Side chains at the interface of a minibinder and a BppU N-terminal domain-containing protein

The starting design was a minibinder of 68 residues that laid one strand alongside a strand of its target, a BppU N-terminal domain-containing protein, and rested two helices on the neighbouring surface. Every structure and binding outcome here was computed, with no measurement behind it.

Target sequence: MFSVQDNNIAMIRGDSGIFKIDVTDVAGNAVALDDNDVLTFTLRRATRSPTIVLQKTITDGMLTIHPADTEKMEFGMYAYDVELKRINGFVDTIIPPHKFQLLEEVTY

Starting binder sequence: LKRRLRIRIRIMSEEDIKELLKQFLAENADKGYDEDEDEAWQEFAKWILKNAAGKWEPAGPVQEYDAN

Structure prediction before any mutation:
């Protein structure tokens, strides 16, 4: 199971999640990212933690999280953000820090 | 220059992922993708964009970002 509510992610450790990051202008027109622009998902134990728990490049607006990504992570709350790095060196946070909750599957 | 961008997250259900992954692997059996590897999942994601665009579900409010 995985879910997103208000950009806060929750998923069961060992499950697969695929997330699409759409970027549009205010008129709703798709904004194509340059080949040189890099979107990066960064997961930390807390917003200001120096330790990166998981980091993945978002390709074609797609973020994949698969079982091997989380199998060694502890259950609990994390923080993630998404940054855009442009070729000119500008770095912008396009999704500010939000919650990521890693859940244990409860078998009945 | 763009002043304001809208950022939206969409997700795909786990059941749809499992079904589509089977289709992807079958269609690309000669490629030898390893489903434990990031590269296989990245290629699967690209395949989804072409083959399953109607499966995306909205996942939260649209974020607005000023790109001045």
């Amino acid at each position: 199971m995985f879910s997103v509510q208000d950009n806060n992610i929750a998923m069961i450790r060992g499950d697969s999640g695929i997330f699409k990051i759409d970027v549009t202008d205010v008129a709703g027109n798709a904004v194509a990212l340059d080949d040189n622009d890099v979107l990066t998902f960064t997961l930390r134990r807390a917003t200001r933690s120096p330790t990166i728990v998981l980091q993945k490049t978002i390709t074609d607006g797609m973020l994949t999280i698969h079982p091997a990504d989380t199998e060694k992570m502890e259950f609990g709350m994390y923080a993630y953000d998404v940054e855009l790095k442009r070729i000119n060196g500008f770095v912008d946070t396009i999704i500010p820090p939000h919650k990521f909750q890693l859940l244990e599957e409860v078998t009945y | 220059l763009k002043r304001r961008l809208r950022i939206r997250i969409r997700i795909m259900s786990e059941e749809d992922i499992k079904e589509l992954l089977k289709q992807f692997l079958a269609e690309n059996a000669d490629k030898g993708y390893d489903e434990d590897e990031d590269e296989a999942w990245q290629e699967f994601a690209k395949w989804i964009l072409k083959n399953a665009a109607g499966k995306w579900e909205p996942a939260g409010p649209v974020q607005e970002y000023d790109a001045n």

In the binder's first strand, Arg6, Arg8 and Arg10 made backbone hydrogen bonds with target Thr24, Asp22 and Lys20. The alternating residues Leu5, Ile7, Ile9 and Ile11 faced a largely hydrophobic stretch that included target Phe19, Val23, Ile94 and Ile95. The binder's second helix and its loop residue Trp56 covered another patch, around target Ile18 and Met62.

The first candidate carried W56L. Put simply, this edit was predicted to make the binder stick to the target far more tightly. The tryptophan had lain against target Ile18, Lys20 and Met62, whereas leucine kept only Lys20. Meanwhile binder Met12 gained a backbone hydrogen bond and packing with target Ile18, and binder Ile48 reached target Met62, although binder Pro61 and Tyr65 lost contacts. The smaller side chain may have let its neighbours settle closer. This candidate became the running best.

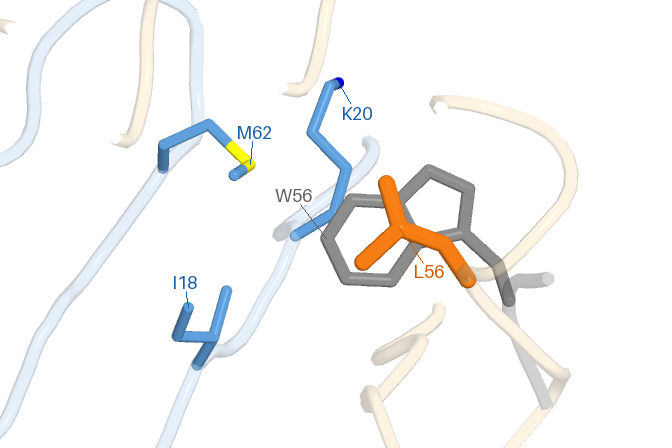
W56L beside target Ile18, Lys20 and Met62, with the old side chain gray, the new one orange and target residues blue. Dashes in these pictures mark polar contacts in a single prediction; the text follows the consensus of the predictions, so the two can differ.

Per the model, R4M+R8L probably impaired recognition of the target severely, and the pair was dropped. Binder Arg4 had only grazed target Asp25 and Val26, while Arg8 had paired through its backbone with target Asp22. The candidate could not be placed reliably, so its contacts offered no explanation, and neither edit could be singled out.

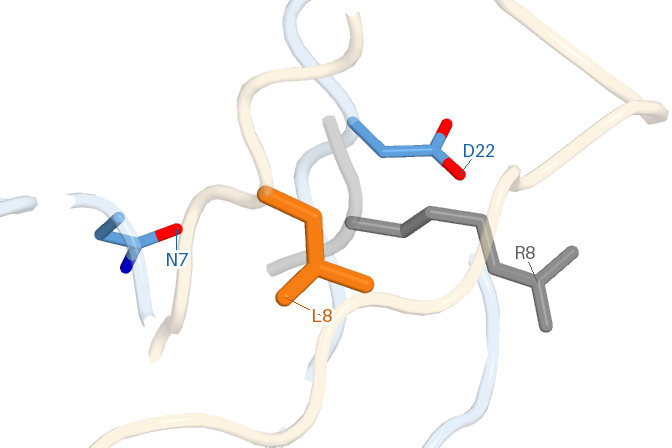
R8L with target Asn7 and Asp22.

Relative to the running best, R8V+I9A greatly weakened the predicted association and was set aside. No dependable pose emerged. Binder Ile9 had nestled against target Asn7 and Phe19, and alanine would plausibly leave a gap there. Valine could in principle keep the backbone bond to target Asp22, but the two effects were not separated.

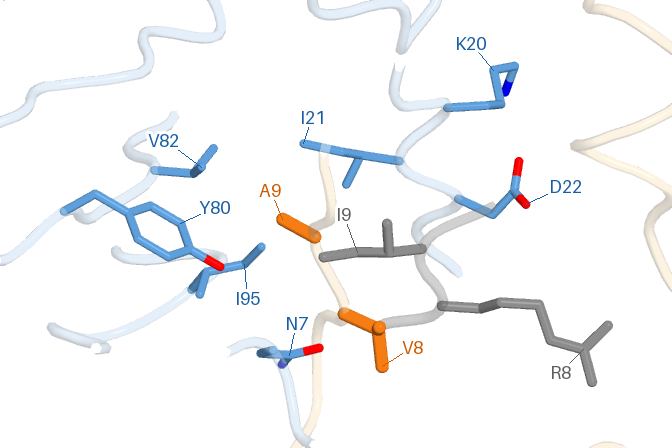
R8V+I9A laid onto the earlier design's pose, with target residues including Asn7, Ile21, Asp22 and Ile95.

The model suggested that R3Y+A45F left affinity far lower than before, so neither edit was kept. Binder Arg3 had brushed target Val31, and tyrosine found no lasting partner. In the second helix, Ala45 had sat against target Met62. Phenylalanine also reached target Ile18, but binder Met12 lost its hold on that residue. Crowding was a plausible cause, though a contribution from R3Y could not be excluded.

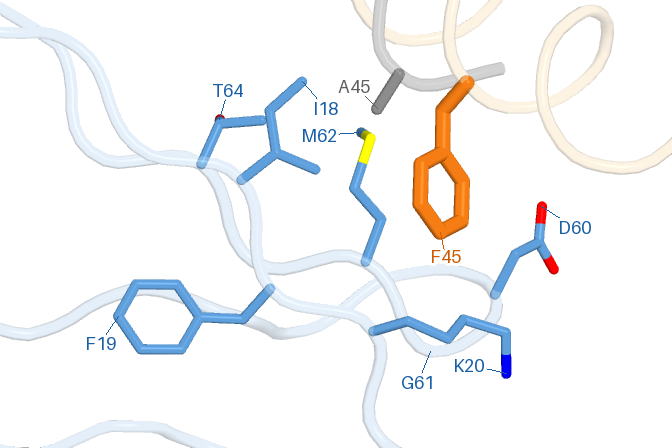
A45F among target residues including Ile18, Lys20, Met62 and Thr64.

Modelled next was Q63G, which appeared to leave binding essentially unaffected and was not adopted. Gln63, in the binder's second strand, had only skimmed target Asp6 and Asn7, and glycine stayed marginally in touch with Asn7. The side chain had probably contributed little.

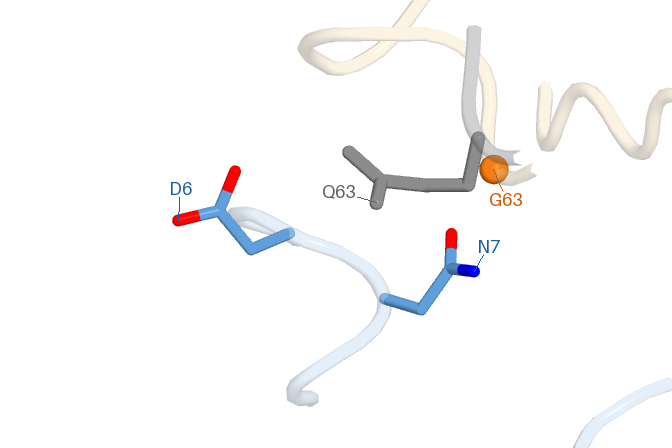
Q63G near target Asp6 and Asn7.

The A45W candidate was predicted to bind far less tightly than the running best and was discarded. Like phenylalanine, tryptophan reached target Ile18 as well as Met62, and binder Met12 again lost its backbone bond and packing with Ile18. Because this edit came alone, it supported the inference that a large ring did not fit between helix and target, despite the extra surface it touched.

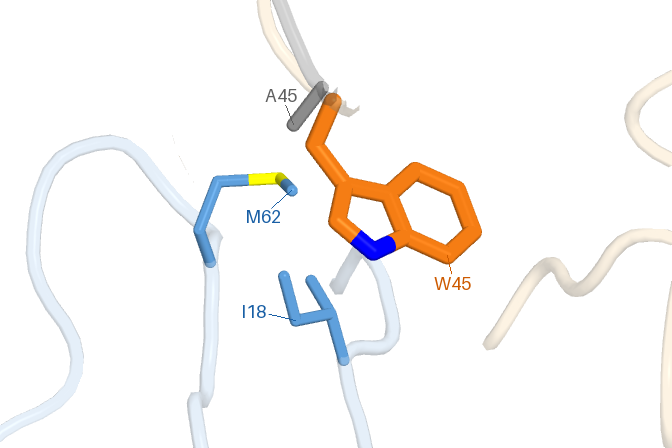
A45W with target Ile18 and Met62, the old binder laid onto the new pose.

Put simply, R6M was expected to make the binder stick much as before, and the running best stood. Methionine preserved the backbone bond to target Thr24 and the contact with Val26, giving up only Asp25 among that position's partners. Strand pairing uses main-chain atoms, which may explain why the charge was dispensable here.

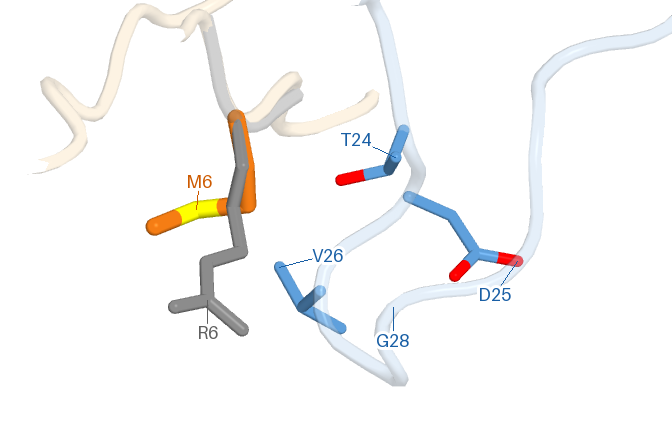
R6M alongside target Thr24, Asp25, Val26 and Gly28.

Per the model, I9D probably caused a large loss of recognition, and it was not retained. Where isoleucine had met target Asn7 and Phe19, aspartate held no stable contact. The binder shifted, with its Ile7 leaving target Val23 and its Phe44 leaving target Ile18. Burying a carboxylate means stripping away its water, a cost this mostly nonpolar site probably could not repay.

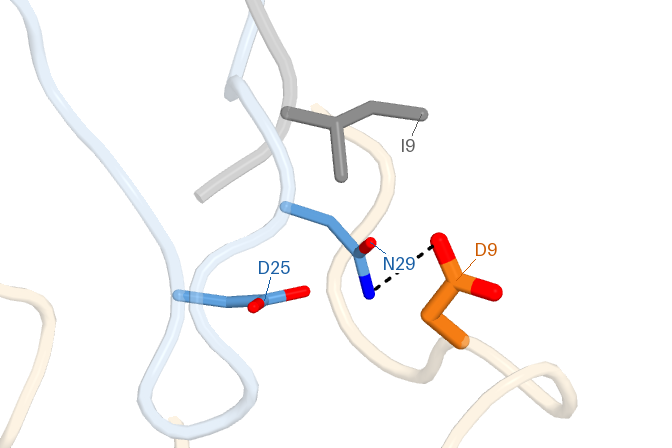
I9D with target Asp25 and Asn29, the old binder laid onto the new pose.

Relative to the running best, R3L+L56I did not appreciably alter the computed association and was not carried forward. Binder position 3 lost its faint contact with target Val31. Isoleucine at 56 stayed against target Lys20 and added Met62, suggesting that either medium-sized aliphatic side chain suited this loop.

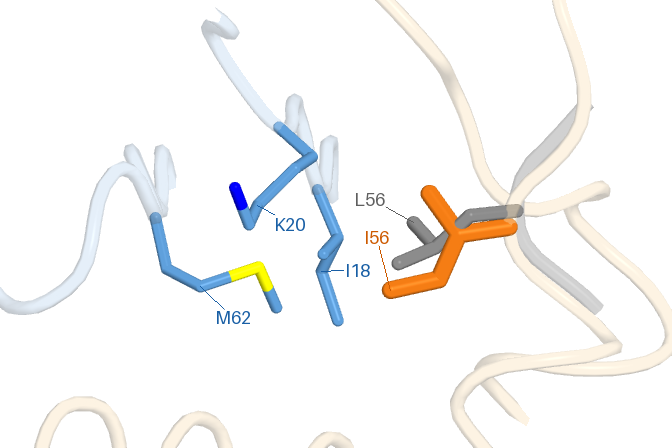
L56I beside target Ile18, Lys20 and Met62.

The model suggested that L56E left affinity much lower than before, so leucine stayed. Leucine had leaned on target Lys20, and glutamate might have seemed a natural partner for that positive charge, yet no trustworthy pose was found. A lysine also has a long hydrocarbon stem, and with target Ile18 and Met62 nearby, the site probably favoured a nonpolar neighbour.

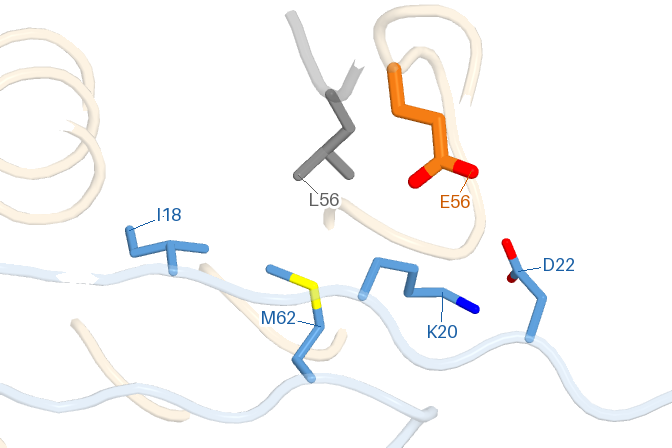
L56E laid onto the earlier design's pose, with target Ile18, Lys20, Asp22 and Met62.

The next model carried I9E+D38W, which appeared to impair binding greatly and was rejected. It gave no reliable arrangement to inspect. One edit put a charge where isoleucine had met target Phe19, while the other removed binder Asp38, which had formed a salt bridge with target Lys56 and a hydrogen bond with target His66. Given I9D, the glutamate alone might have sufficed, leaving the value of Asp38 unresolved.

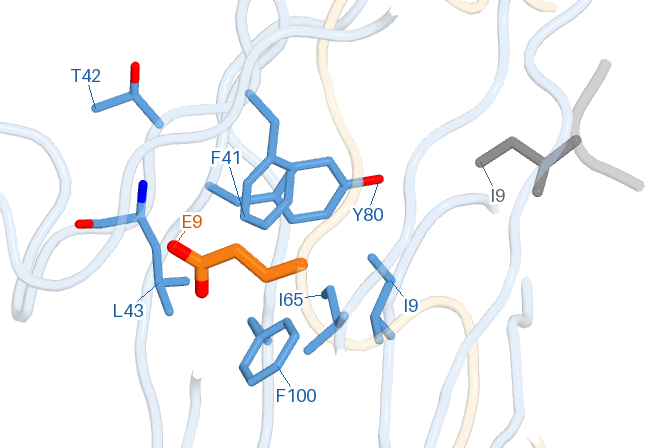
I9E laid onto the earlier design's pose, with target residues including Phe41, Leu43, Tyr80 and Phe100.

The E35R+I48T candidate was predicted to bind less tightly than the running best and went no further. Binder position 35 remained at the fringe of target His66 with either charge. Binder Ile48, however, had rested on target Met62, and the smaller, more polar threonine lost that contact. This seemed the likelier cause, although it was not tested alone.

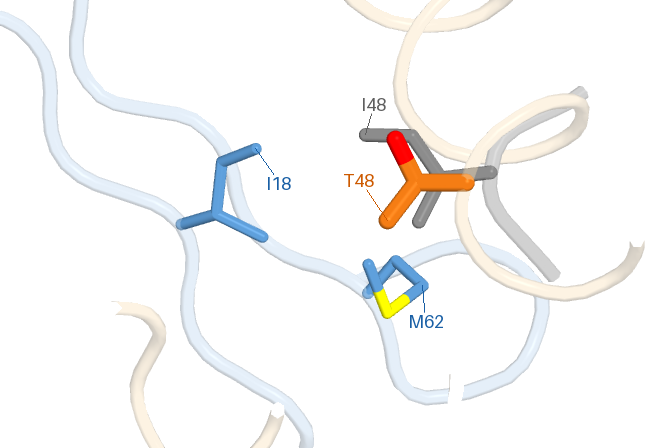
I48T with target Ile18 and Met62.

Put simply, N68R left the modelled binder sticking about as well as before, and it was not taken up. The terminal asparagine had lightly touched target Asp92. Arginine grazed both Val91 and Asp92 without forming a salt bridge, perhaps because a chain end is too mobile to hold one.

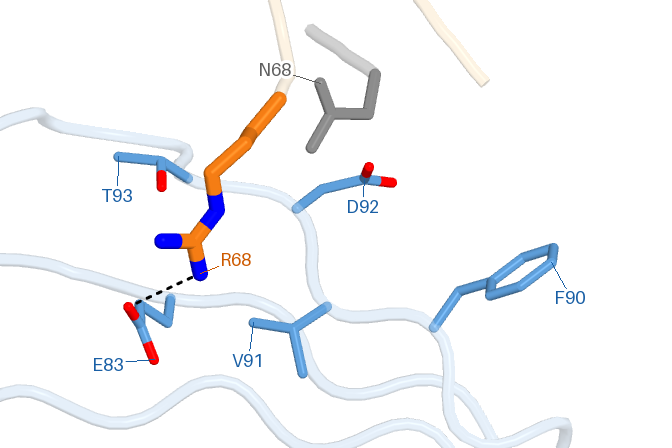
N68R near target residues including Val91, Asp92 and Thr93.

Per the model, R8Y+K46H probably left recognition intact, and the running best was unchanged. Tyrosine kept the backbone bond to target Asp22 and also lay against that residue. Histidine turned a glancing contact with target Asp60 into a hydrogen bond. These additions brought no evident net benefit, but the result suggested that binder position 8 did not require arginine.

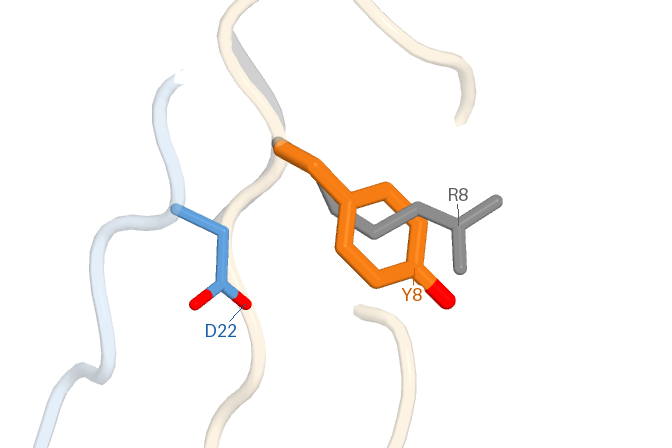
R8Y beside target Asp22.

Relative to the running best, F44M sharply weakened the predicted association, so phenylalanine remained. Its ring had covered target Ile18, whereas methionine found no consistent contact, and binder Met12 lost its backbone bond to Ile18. Methionine is hydrophobic too, so the ring's breadth and rigidity were probably what mattered.

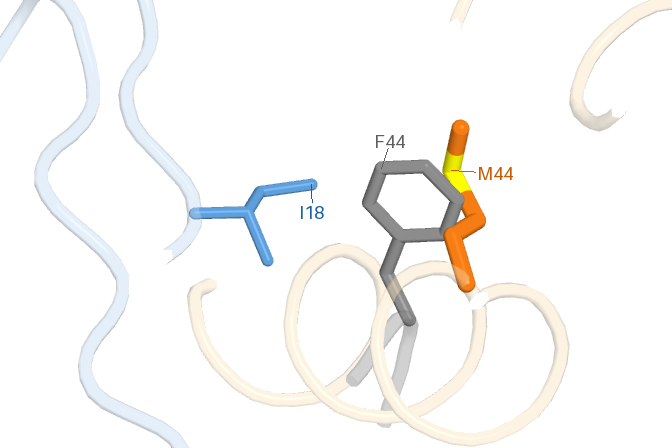
F44M beside target Ile18.

The model suggested that L5Y+E14A left affinity higher than before, and this candidate became the running best. Leu5, in the binder's first strand, had contacted only target Val23. Tyrosine extended to target Val31, Asp92 and Ile94 and hydrogen-bonded to Asp92, a fitting use of a nonpolar ring with a polar tip. In the first helix, alanine made no lasting contact but removed the negative charge that Glu14 had held near target Asp15. Either edit, or both, could have helped. Binder Met12 lost its contacts with target Ile18 here too, so their loss alone probably did not explain the earlier setbacks.

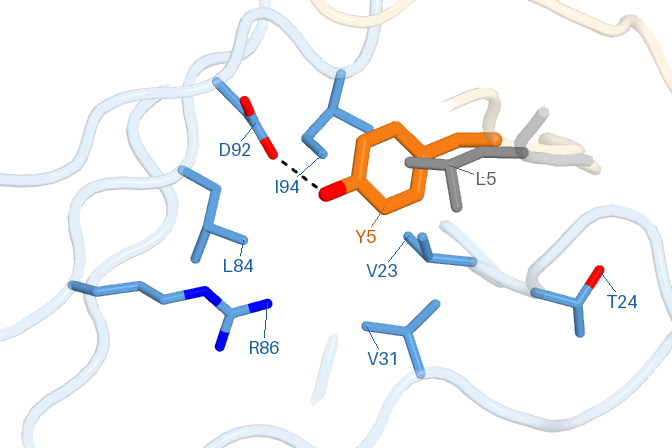
L5Y among target residues including Val23, Val31, Asp92 and Ile94.

The best design overall therefore carried L5Y+E14A+W56L. It was predicted to bind far better than the start, with a confidently modelled interface.

Final binder sequence: LKRRYRIRIRIMSAEDIKELLKQFLAENADKGYDEDEDEAWQEFAKWILKNAAGKLEPAGPVQEYDAN

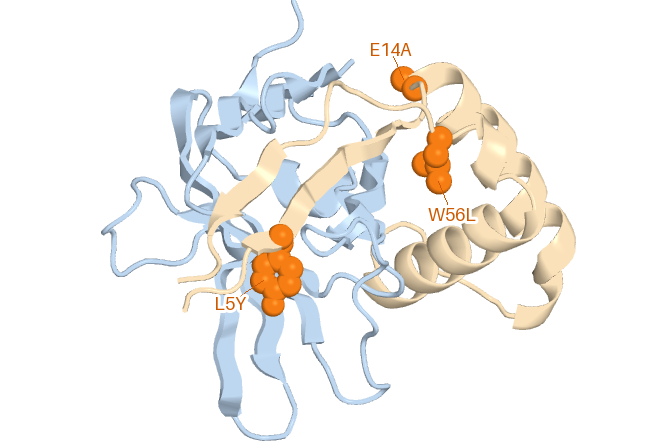
The whole final complex, with the target pale blue, the binder pale orange and side chains that differ from the start as orange spheres.

For this target, the predictions favoured a binder strand paired with the target backbone from Lys20 to Thr24, with isoleucines at binder positions 7, 9 and 11 facing the hydrophobic surface. Tyrosine at 5 together with alanine at 14 improved on that arrangement. Over target Ile18, Lys20 and Met62, they favoured closely matched shapes on the binder: an aromatic ring at 44, a small residue at 45, probably a sizeable hydrophobic residue at 48, and leucine or isoleucine at 56. Binder positions 6, 63 and 68 tolerated the substitutions tried. The changes the predictions argued against most clearly were an acidic side chain at 9 or 56, a bulky ring at 45 or 56, and loss of the ring at 44.